The starting design was a 64-residue minibinder of three helices, set against a 2'-5' RNA ligase family protein from Pelagibius sp.

Target sequence: MTNFIVCYPQLSARNRQWIDRVRRNNDPQAEAIAPHVTLVFGFTEVERESLEEHLRERAAVQAPIAATFSALECHKGVREEAYYAYLMPARGRIALTALHDQLHRGVLADEKFGAPVYVPHVTLARSRSRAAIETLIASLTLPERGIAAVLPALTWVAADDGTIRDLAVFPFAGKPKAAHR

Starting binder: MSSRKRFFRRMDLIIRLYREFRRENPGSGYDYAEAFFKYIQSKYKDDPDVEELLDVLDMIFHFF

Predicted starting complex, target first:
Amino acid sequence: MTNFIVCYPQLSARNRQWIDRVRRNNDPQAEAIAPHVTLVFGFTEVERESLEEHLRERAAVQAPIAATFSALECHKGVREEAYYAYLMPARGRIALTALHDQLHRGVLADEKFGAPVYVPHVTLARSRSRAAIETLIASLTLPERGIAAVLPALTWVAADDGTIRDLAVFPFAGKPKAAHR
Amino acid sequence: MSSRKRFFRRMDLIIRLYREFRRENPGSGYDYAEAFFKYIQSKYKDDPDVEELLDVLDMIFHFF
């Protein structure tokens, strides 16, 4: 069983449909998991009660994150013939990066996986061809003001035996700062 | 076995191997993603499934 910590964005029906339409034909995971931003990547050996306490404590002081996804980017994977279309946040990027860093403390400190730089995103597509990803991005038109979302909670997700399940939800209960713009 | 079930079993294996790799290579200063990719590629060089395993590894680094 492999565990992840994600945020599921709250979206208008129109914006959700836009994302779902792109993902359905281009993202191998579209039928397994809803559109999401991953915060903690892949872990297997964390004591359940310690993990739940850690997530609850982080969520208790985090305000809901207002995000705007306003860019489409092609990102190369580690291996040759791995390319991704990412939906990128402008508003909310700093808050997501800070939350990611705060989550990788305590019981999750040693669970930081992969690349040295965290890139918050929603995955729309994967292909072996860079040109296919670039053609897809060029064919897409984001709404003029981007895709607005609220990230209201942390969700503990488990991947096991061909399914992905939401195991627990930790609502953000922090107070918004007055200087949010 | 379905391709989806095989994918998740490989993901679980990769994450376990990565934890072992980090324990054996503390404070290395390497880009752990690339160093671990080379480790898996070498370890499984004679395995007919090595390309699928590397593909799973790449997807984990990019997190779905």

Helix 1 lay across the target's N-terminal strand, with F8 on target I164 and I15 on target T2 and the G42–T44 loop. Helices 2 and 3 met the target's G77–R79 loop, and helix 3 also reached target Y84 and R126. All structures and changes in binding described here were predicted, not measured.

## Candidate 1: Y18F, H62E

Binder Y18 rested on target F113, while H62 hydrogen-bonded to the target's V78 backbone and Y86. By the model's reckoning, the Y18F/H62E variant was a far weaker binder than the start. It could not be placed reliably, so contacts offered no explanation.

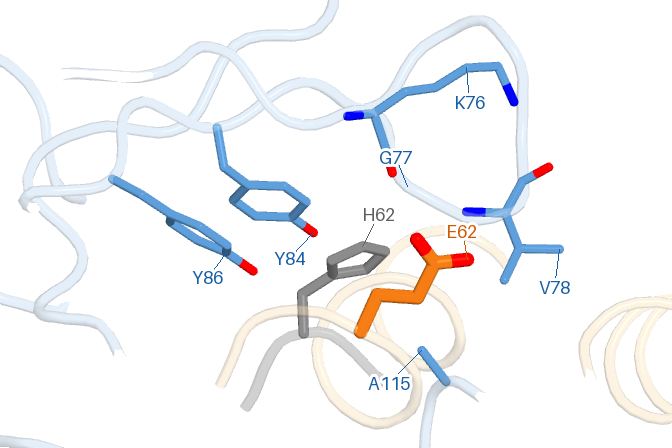
H62E near target G77, V78, Y84 and Y86, with the old side chain gray, the new one orange and target residues blue. The close-ups each come from a single predicted structure, whose polar contacts are dashed; the text follows the consensus of the predictions, so the two can differ.

## Candidate 2: Y30E, D58E, F63W

Binder D58 hydrogen-bonded to the target's V78–R79 backbone and Y84 and formed a salt bridge with R126. F63 grazed target H36 and T38, and Y30 had no lasting partner. For this trio, the model expected binding to fall. E30 reached target P116 and W63 bonded to target D27, but the longer E58 lost the salt bridge, which may have outweighed those gains.

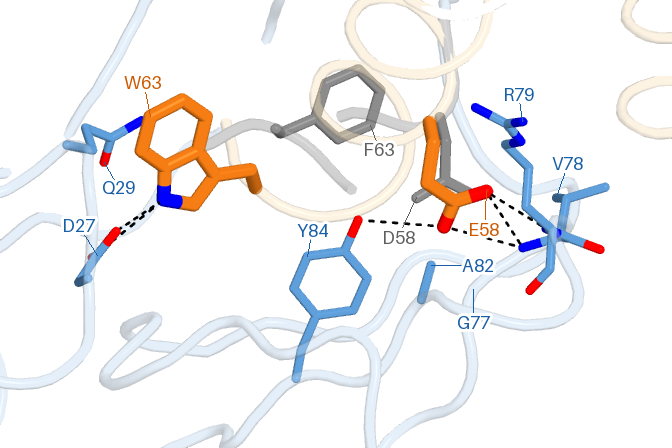
D58E and F63W with target D27, Q29, R79 and Y84.

## Candidate 3: I60A, F63W

I60A shortened a side chain lying on target F113, and F63W enlarged the loosely engaged ring. Computationally, this binder bound favorably compared with the start, and it became the best design so far. A60 still touched target F113, while W63 settled against target Q29, Y84 and T123 and hydrogen-bonded to D27. Tryptophan's broader ring and NH donor plausibly suited this partly polar site, though neither mutation was tested alone.

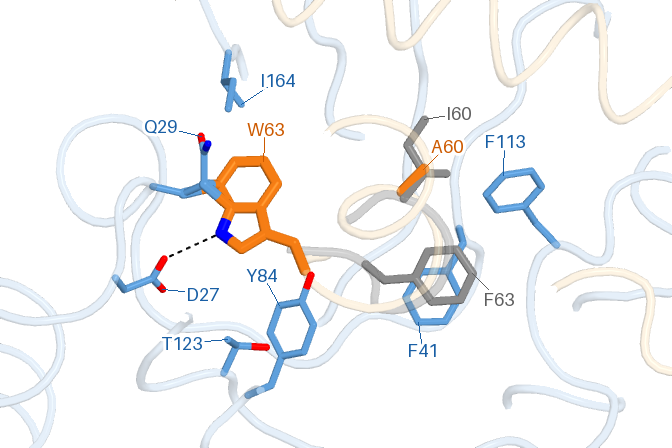
F63W and I60A with target D27, Q29, Y84, F113 and T123.

## Candidate 4: Y18F, D58E, F61Y

Binder Y18 and F61 both leaned on target F113, with F61 also on V78 and G114, while D58 held its polar network. The triple variant was predicted to be a much weaker binder than the best design so far. No trustworthy complex emerged, leaving the cause open.

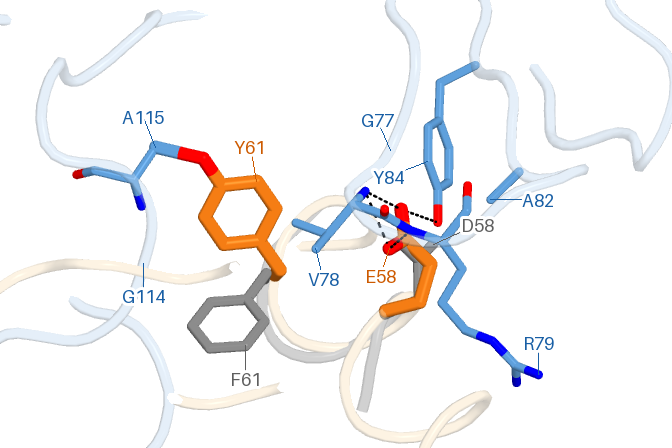
D58E and F61Y with target V78, R79, Y84 and G114.

## Candidate 5: Y30E, A33L

Binder Y30 only brushed target P116, and A33 scarcely reached target V78, G114 and A115. For Y30E with A33L, the model expected binding to rise, and both were kept. E30 lay against target P116 and L33 against target V78. Leucine may have filled a hydrophobic gap that alanine was too short to span, but its share of the gain was not isolated.

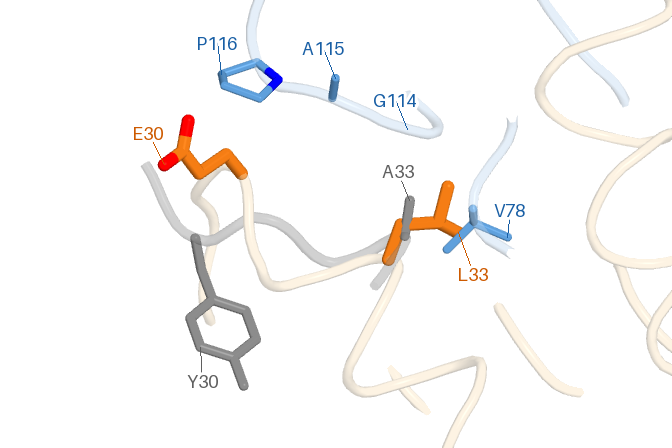
A33L and Y30E with target V78, G114, A115 and P116.

## Candidate 6: R16K, D58E

Binder R16 touched target T44 and paired with E45, while D58 paired with target R126. Computationally, the binder carrying R16K and D58E bound very unfavorably compared with the best design so far. Both salt bridges disappeared although both charges were conserved, suggesting that side-chain length and shape mattered too.

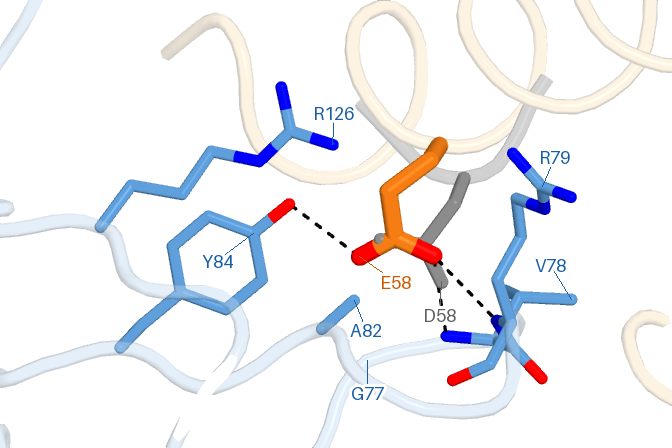
D58E with target V78, R79, Y84 and R126.

## Candidate 7: E30I, H62E

Binder E30 sat on target P116, and H62 on target G77, V78 and Y84. By the model's reckoning, the E30I/H62E variant was far weaker than the best design so far. I30 hardly met the proline, and E62 retained only target Y84. Binder D58 also lost some loop packing, perhaps disturbed by a new acid one helical turn away.

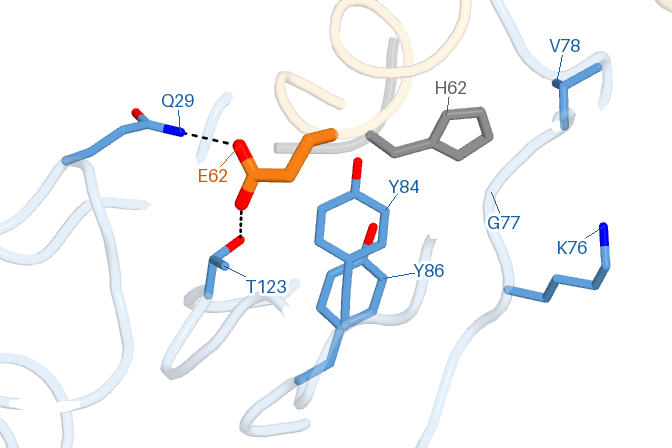
H62E with target G77, V78, Y84 and Y86.

## Candidate 8: M59F

Binder M59 lay against target R126. For M59F, the model expected binding to improve, and the mutation was carried forward. F59 merely skimmed target F4, Q29 and I164, so its own contacts did not explain the gain. Binder F8 and D12 made new contacts, possibly reflecting a shift in how the whole binder sat.

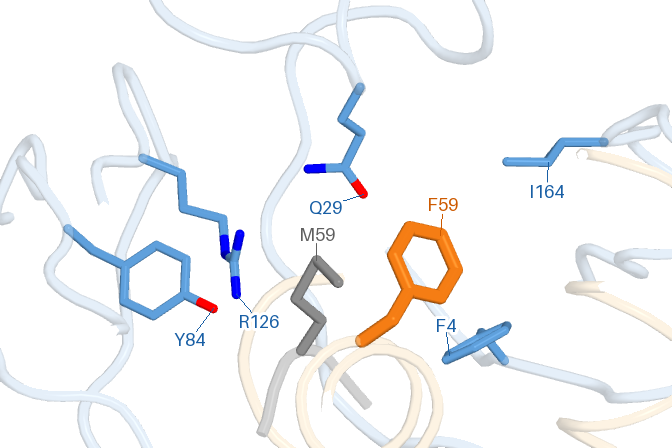
M59F with target F4, Q29, R126 and I164.

## Candidate 9: I15H, D31S, D58S

Binder I15 nestled against target T2 and G42–T44, D31 grazed target G114, and D58 bonded to target V78, Y84 and R126. Computationally, this variant bound far less well than the best design so far. Its position was uncertain, but losing both a hydrophobic anchor and a salt bridge is a plausible cause.

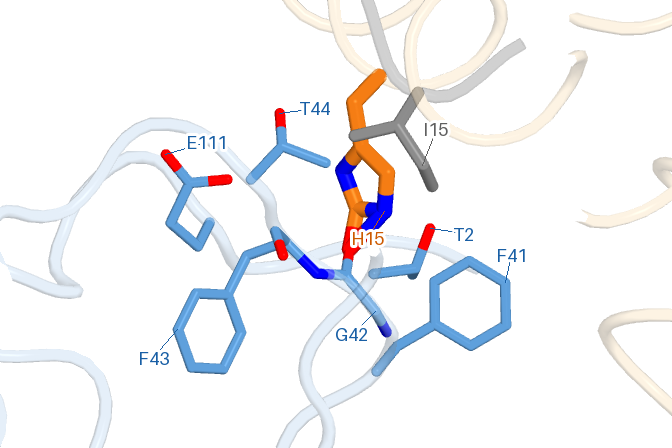
I15H with target T2, G42, F43 and T44.

## Candidate 10: Y32N, F37V, E51A

Binder Y32 touched target G114, F37 covered target V78 and R79, and E51 formed a salt bridge with that arginine. By the model's reckoning, this variant was about as good a binder as the best design so far, which stayed in place. N32 lost steady contact, V37 kept only target V78, and A51 hardly reached R79. A regained bridge from binder R16 to target E45 may have helped offset the losses.

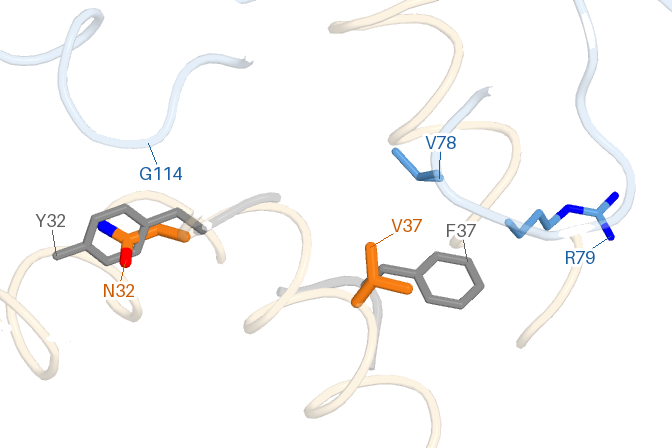
F37V and Y32N with target V78, R79 and G114.

## Candidate 11: E51Q

E51Q removed the binder charge facing target R79 while preserving the side chain's size. The model expected binding to fall sharply. Q51 hydrogen-bonded to the arginine but could not form a salt bridge. That loss may have mattered here, yet E51A had been tolerated alongside other mutations, so the charge was not always required.

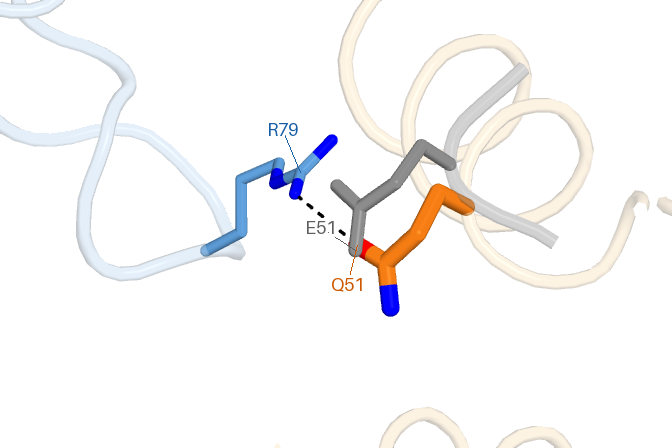
E51Q with target R79.

## Candidate 12: D58E, H62E

Binder D58 bonded to target V78, Y84 and R126, and H62 to the target's K76 backbone and Y86. Computationally, the binder carrying both glutamates bound favorably compared with the best design so far, and replaced it. E58 formed salt bridges with target R79 and R126, E62 bonded to the target's V78 backbone, and both hydrogen-bonded to target Y84.

Each mutation had previously appeared only in losing candidates. Their pairing, or a background now containing F59, may have let the longer acid at 58 engage both arginines.

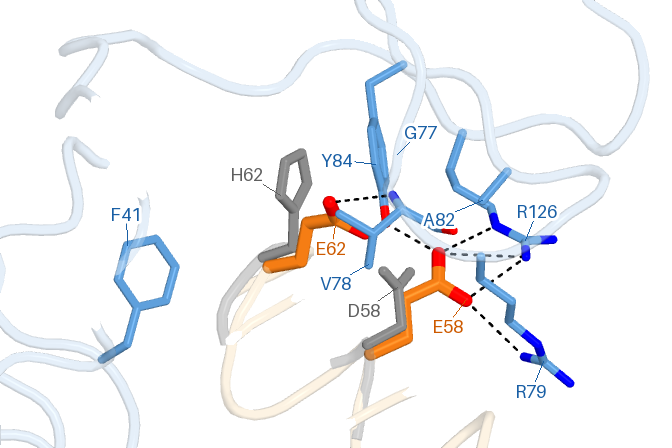
H62E and D58E with target V78, R79, Y84 and R126.

## Candidate 13: F61Y

F61Y added a hydroxyl to a binder ring resting on target F113. By the model's reckoning, the variant was much weaker than the best design so far. Y61 gained a hydrogen bond to the target's G42 backbone, but binder K5, F8 and D12 each lost an interaction. Accommodating the hydroxyl may have unsettled helix 1.

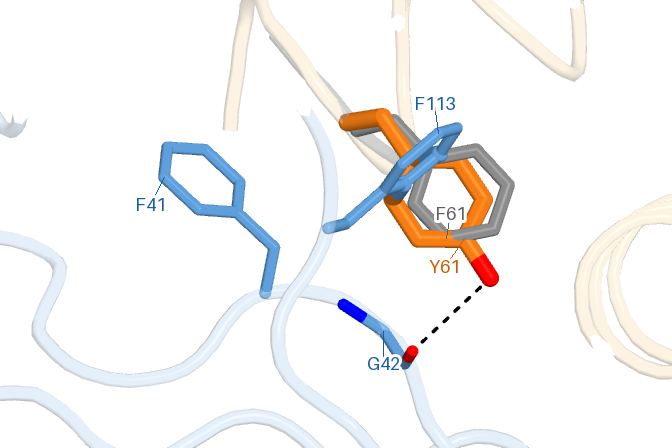
F61Y with target F41, G42 and F113.

## Candidate 14: D12A, Y18F, F61Y

Binder D12 hydrogen-bonded to target M1 and T2, and Y18 to the target's K112 backbone. Y18 and F61 both touched target F113. For these mutations together, the model expected binding to rise, and all were adopted.

A12 kept only glancing contact, F18 stayed on target F113, and Y61 bonded to target G42 while touching F41 and F113. Binder R19 and R22 gained salt bridges to target D110 and E111, respectively. Since F61Y alone had fared badly, releasing polar contacts at 12, 18 or both may have let helix 1 adjust around the tyrosine.

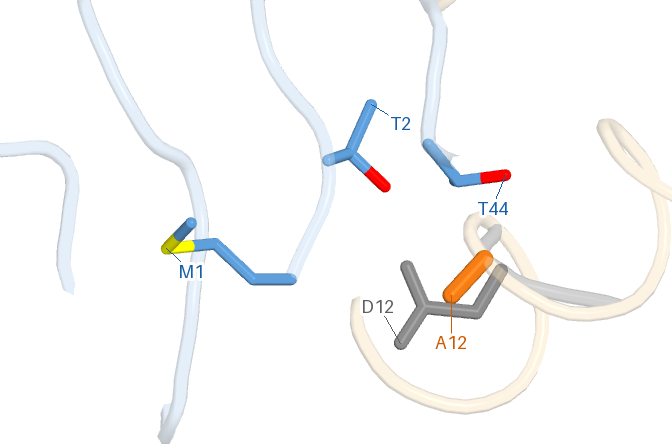
D12A with target M1, T2 and T44.

## Candidate 15: E34K, E58D

Binder E34 lay on target V78, and E58 bridged target R79 and R126. Computationally, the binder carrying E34K and E58D compared very poorly with the best design so far. There was no dependable structure to inspect, but a shorter acid and an added positive charge could both suit this arginine-bearing patch badly.

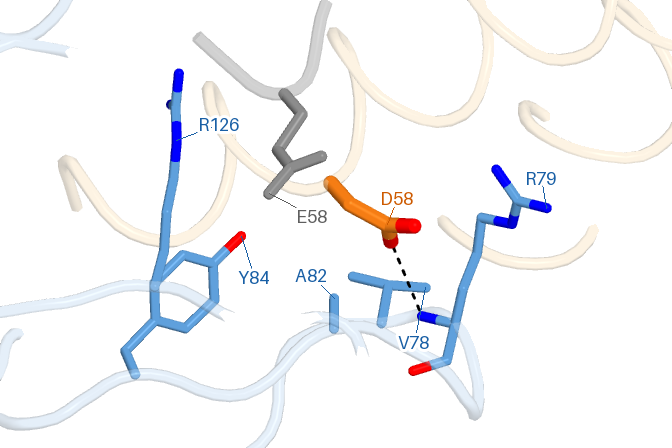
E58D with target R79, Y84 and R126.

## Candidate 16: S3E, K5Q

Binder S3 had no regular partner, while K5 formed a salt bridge with target D161. The model judged this variant about as good a binder as the best design so far, and it was not kept. E3 stayed clear of the target and Q5 hydrogen-bonded to D161, apparently an adequate substitute.

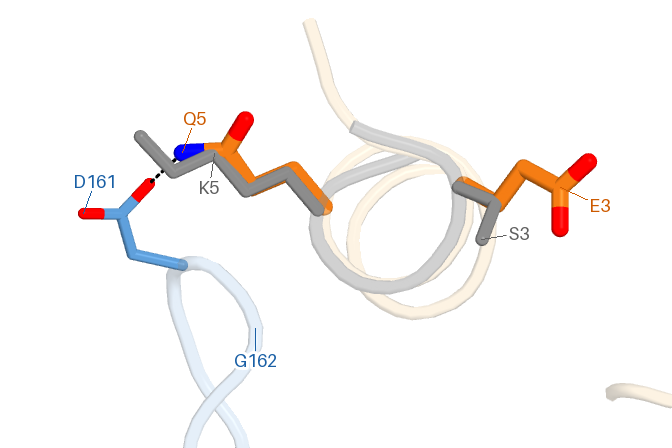
K5Q and S3E with target D161 and G162.

## Candidate 17: E24K, V50L

Neither E24 nor V50 of the binder steadily touched the target. For E24K with V50L, the model expected binding to hold, and neither was adopted. The new side chains also lay outside the interface, which probably explains the tie.

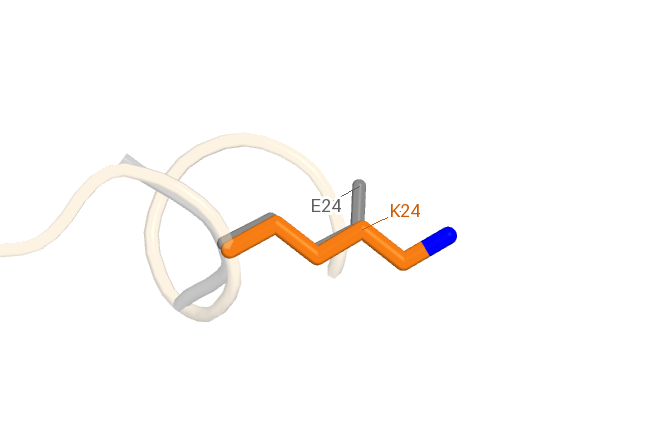
E24K, with no target residue near enough to draw.

## The final design and its lessons

Candidate 14 was the best overall, with a confidently modelled interface and far better predicted binding than the start. It carried D12A, Y18F, Y30E, A33L, D58E, M59F, I60A, F61Y, H62E and F63W.

Final binder: MSSRKRFFRRMALIIRLFREFRRENPGSGEDYLEAFFKYIQSKYKDDPDVEELLDVLEFAYEWF

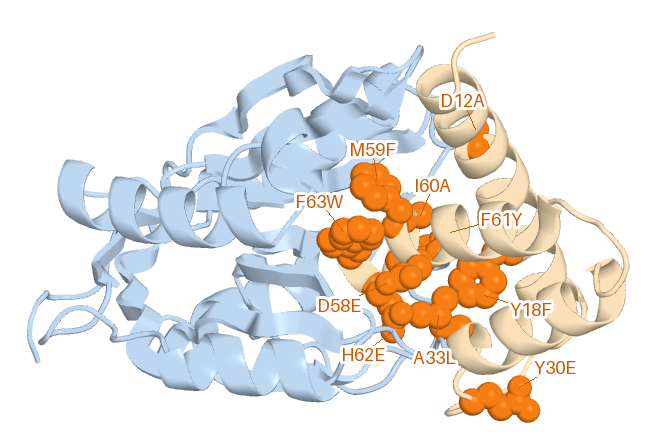
The final complex, with the target pale blue, the binder pale orange and side chains that differ from the start as orange spheres.

The predictions favored a binder with hydrophobic side chains at 8 and 15, against target I164 and the G42–T44 loop, an aromatic ring at 18 on target F113, and leucine at 33 on target V78. Arginines at 19 and 22 complemented target D110 and E111, though these, like F8, were never varied.

At the binder's other end, the predictions favored glutamates at 58 and 62 together, facing target R79, Y84 and R126, with another acid at 51. They also favored phenylalanine at 59 and tryptophan at 63, the latter bonding to target D27 beside the well-packed binder F64.

The changes to avoid, by these predictions, were E51Q or F61Y alone and combinations that changed only one of positions 58 and 62. Tyrosine at 61 was favored only with D12A and Y18F, so a side chain's predicted value against this target depended on the mutations accompanying it.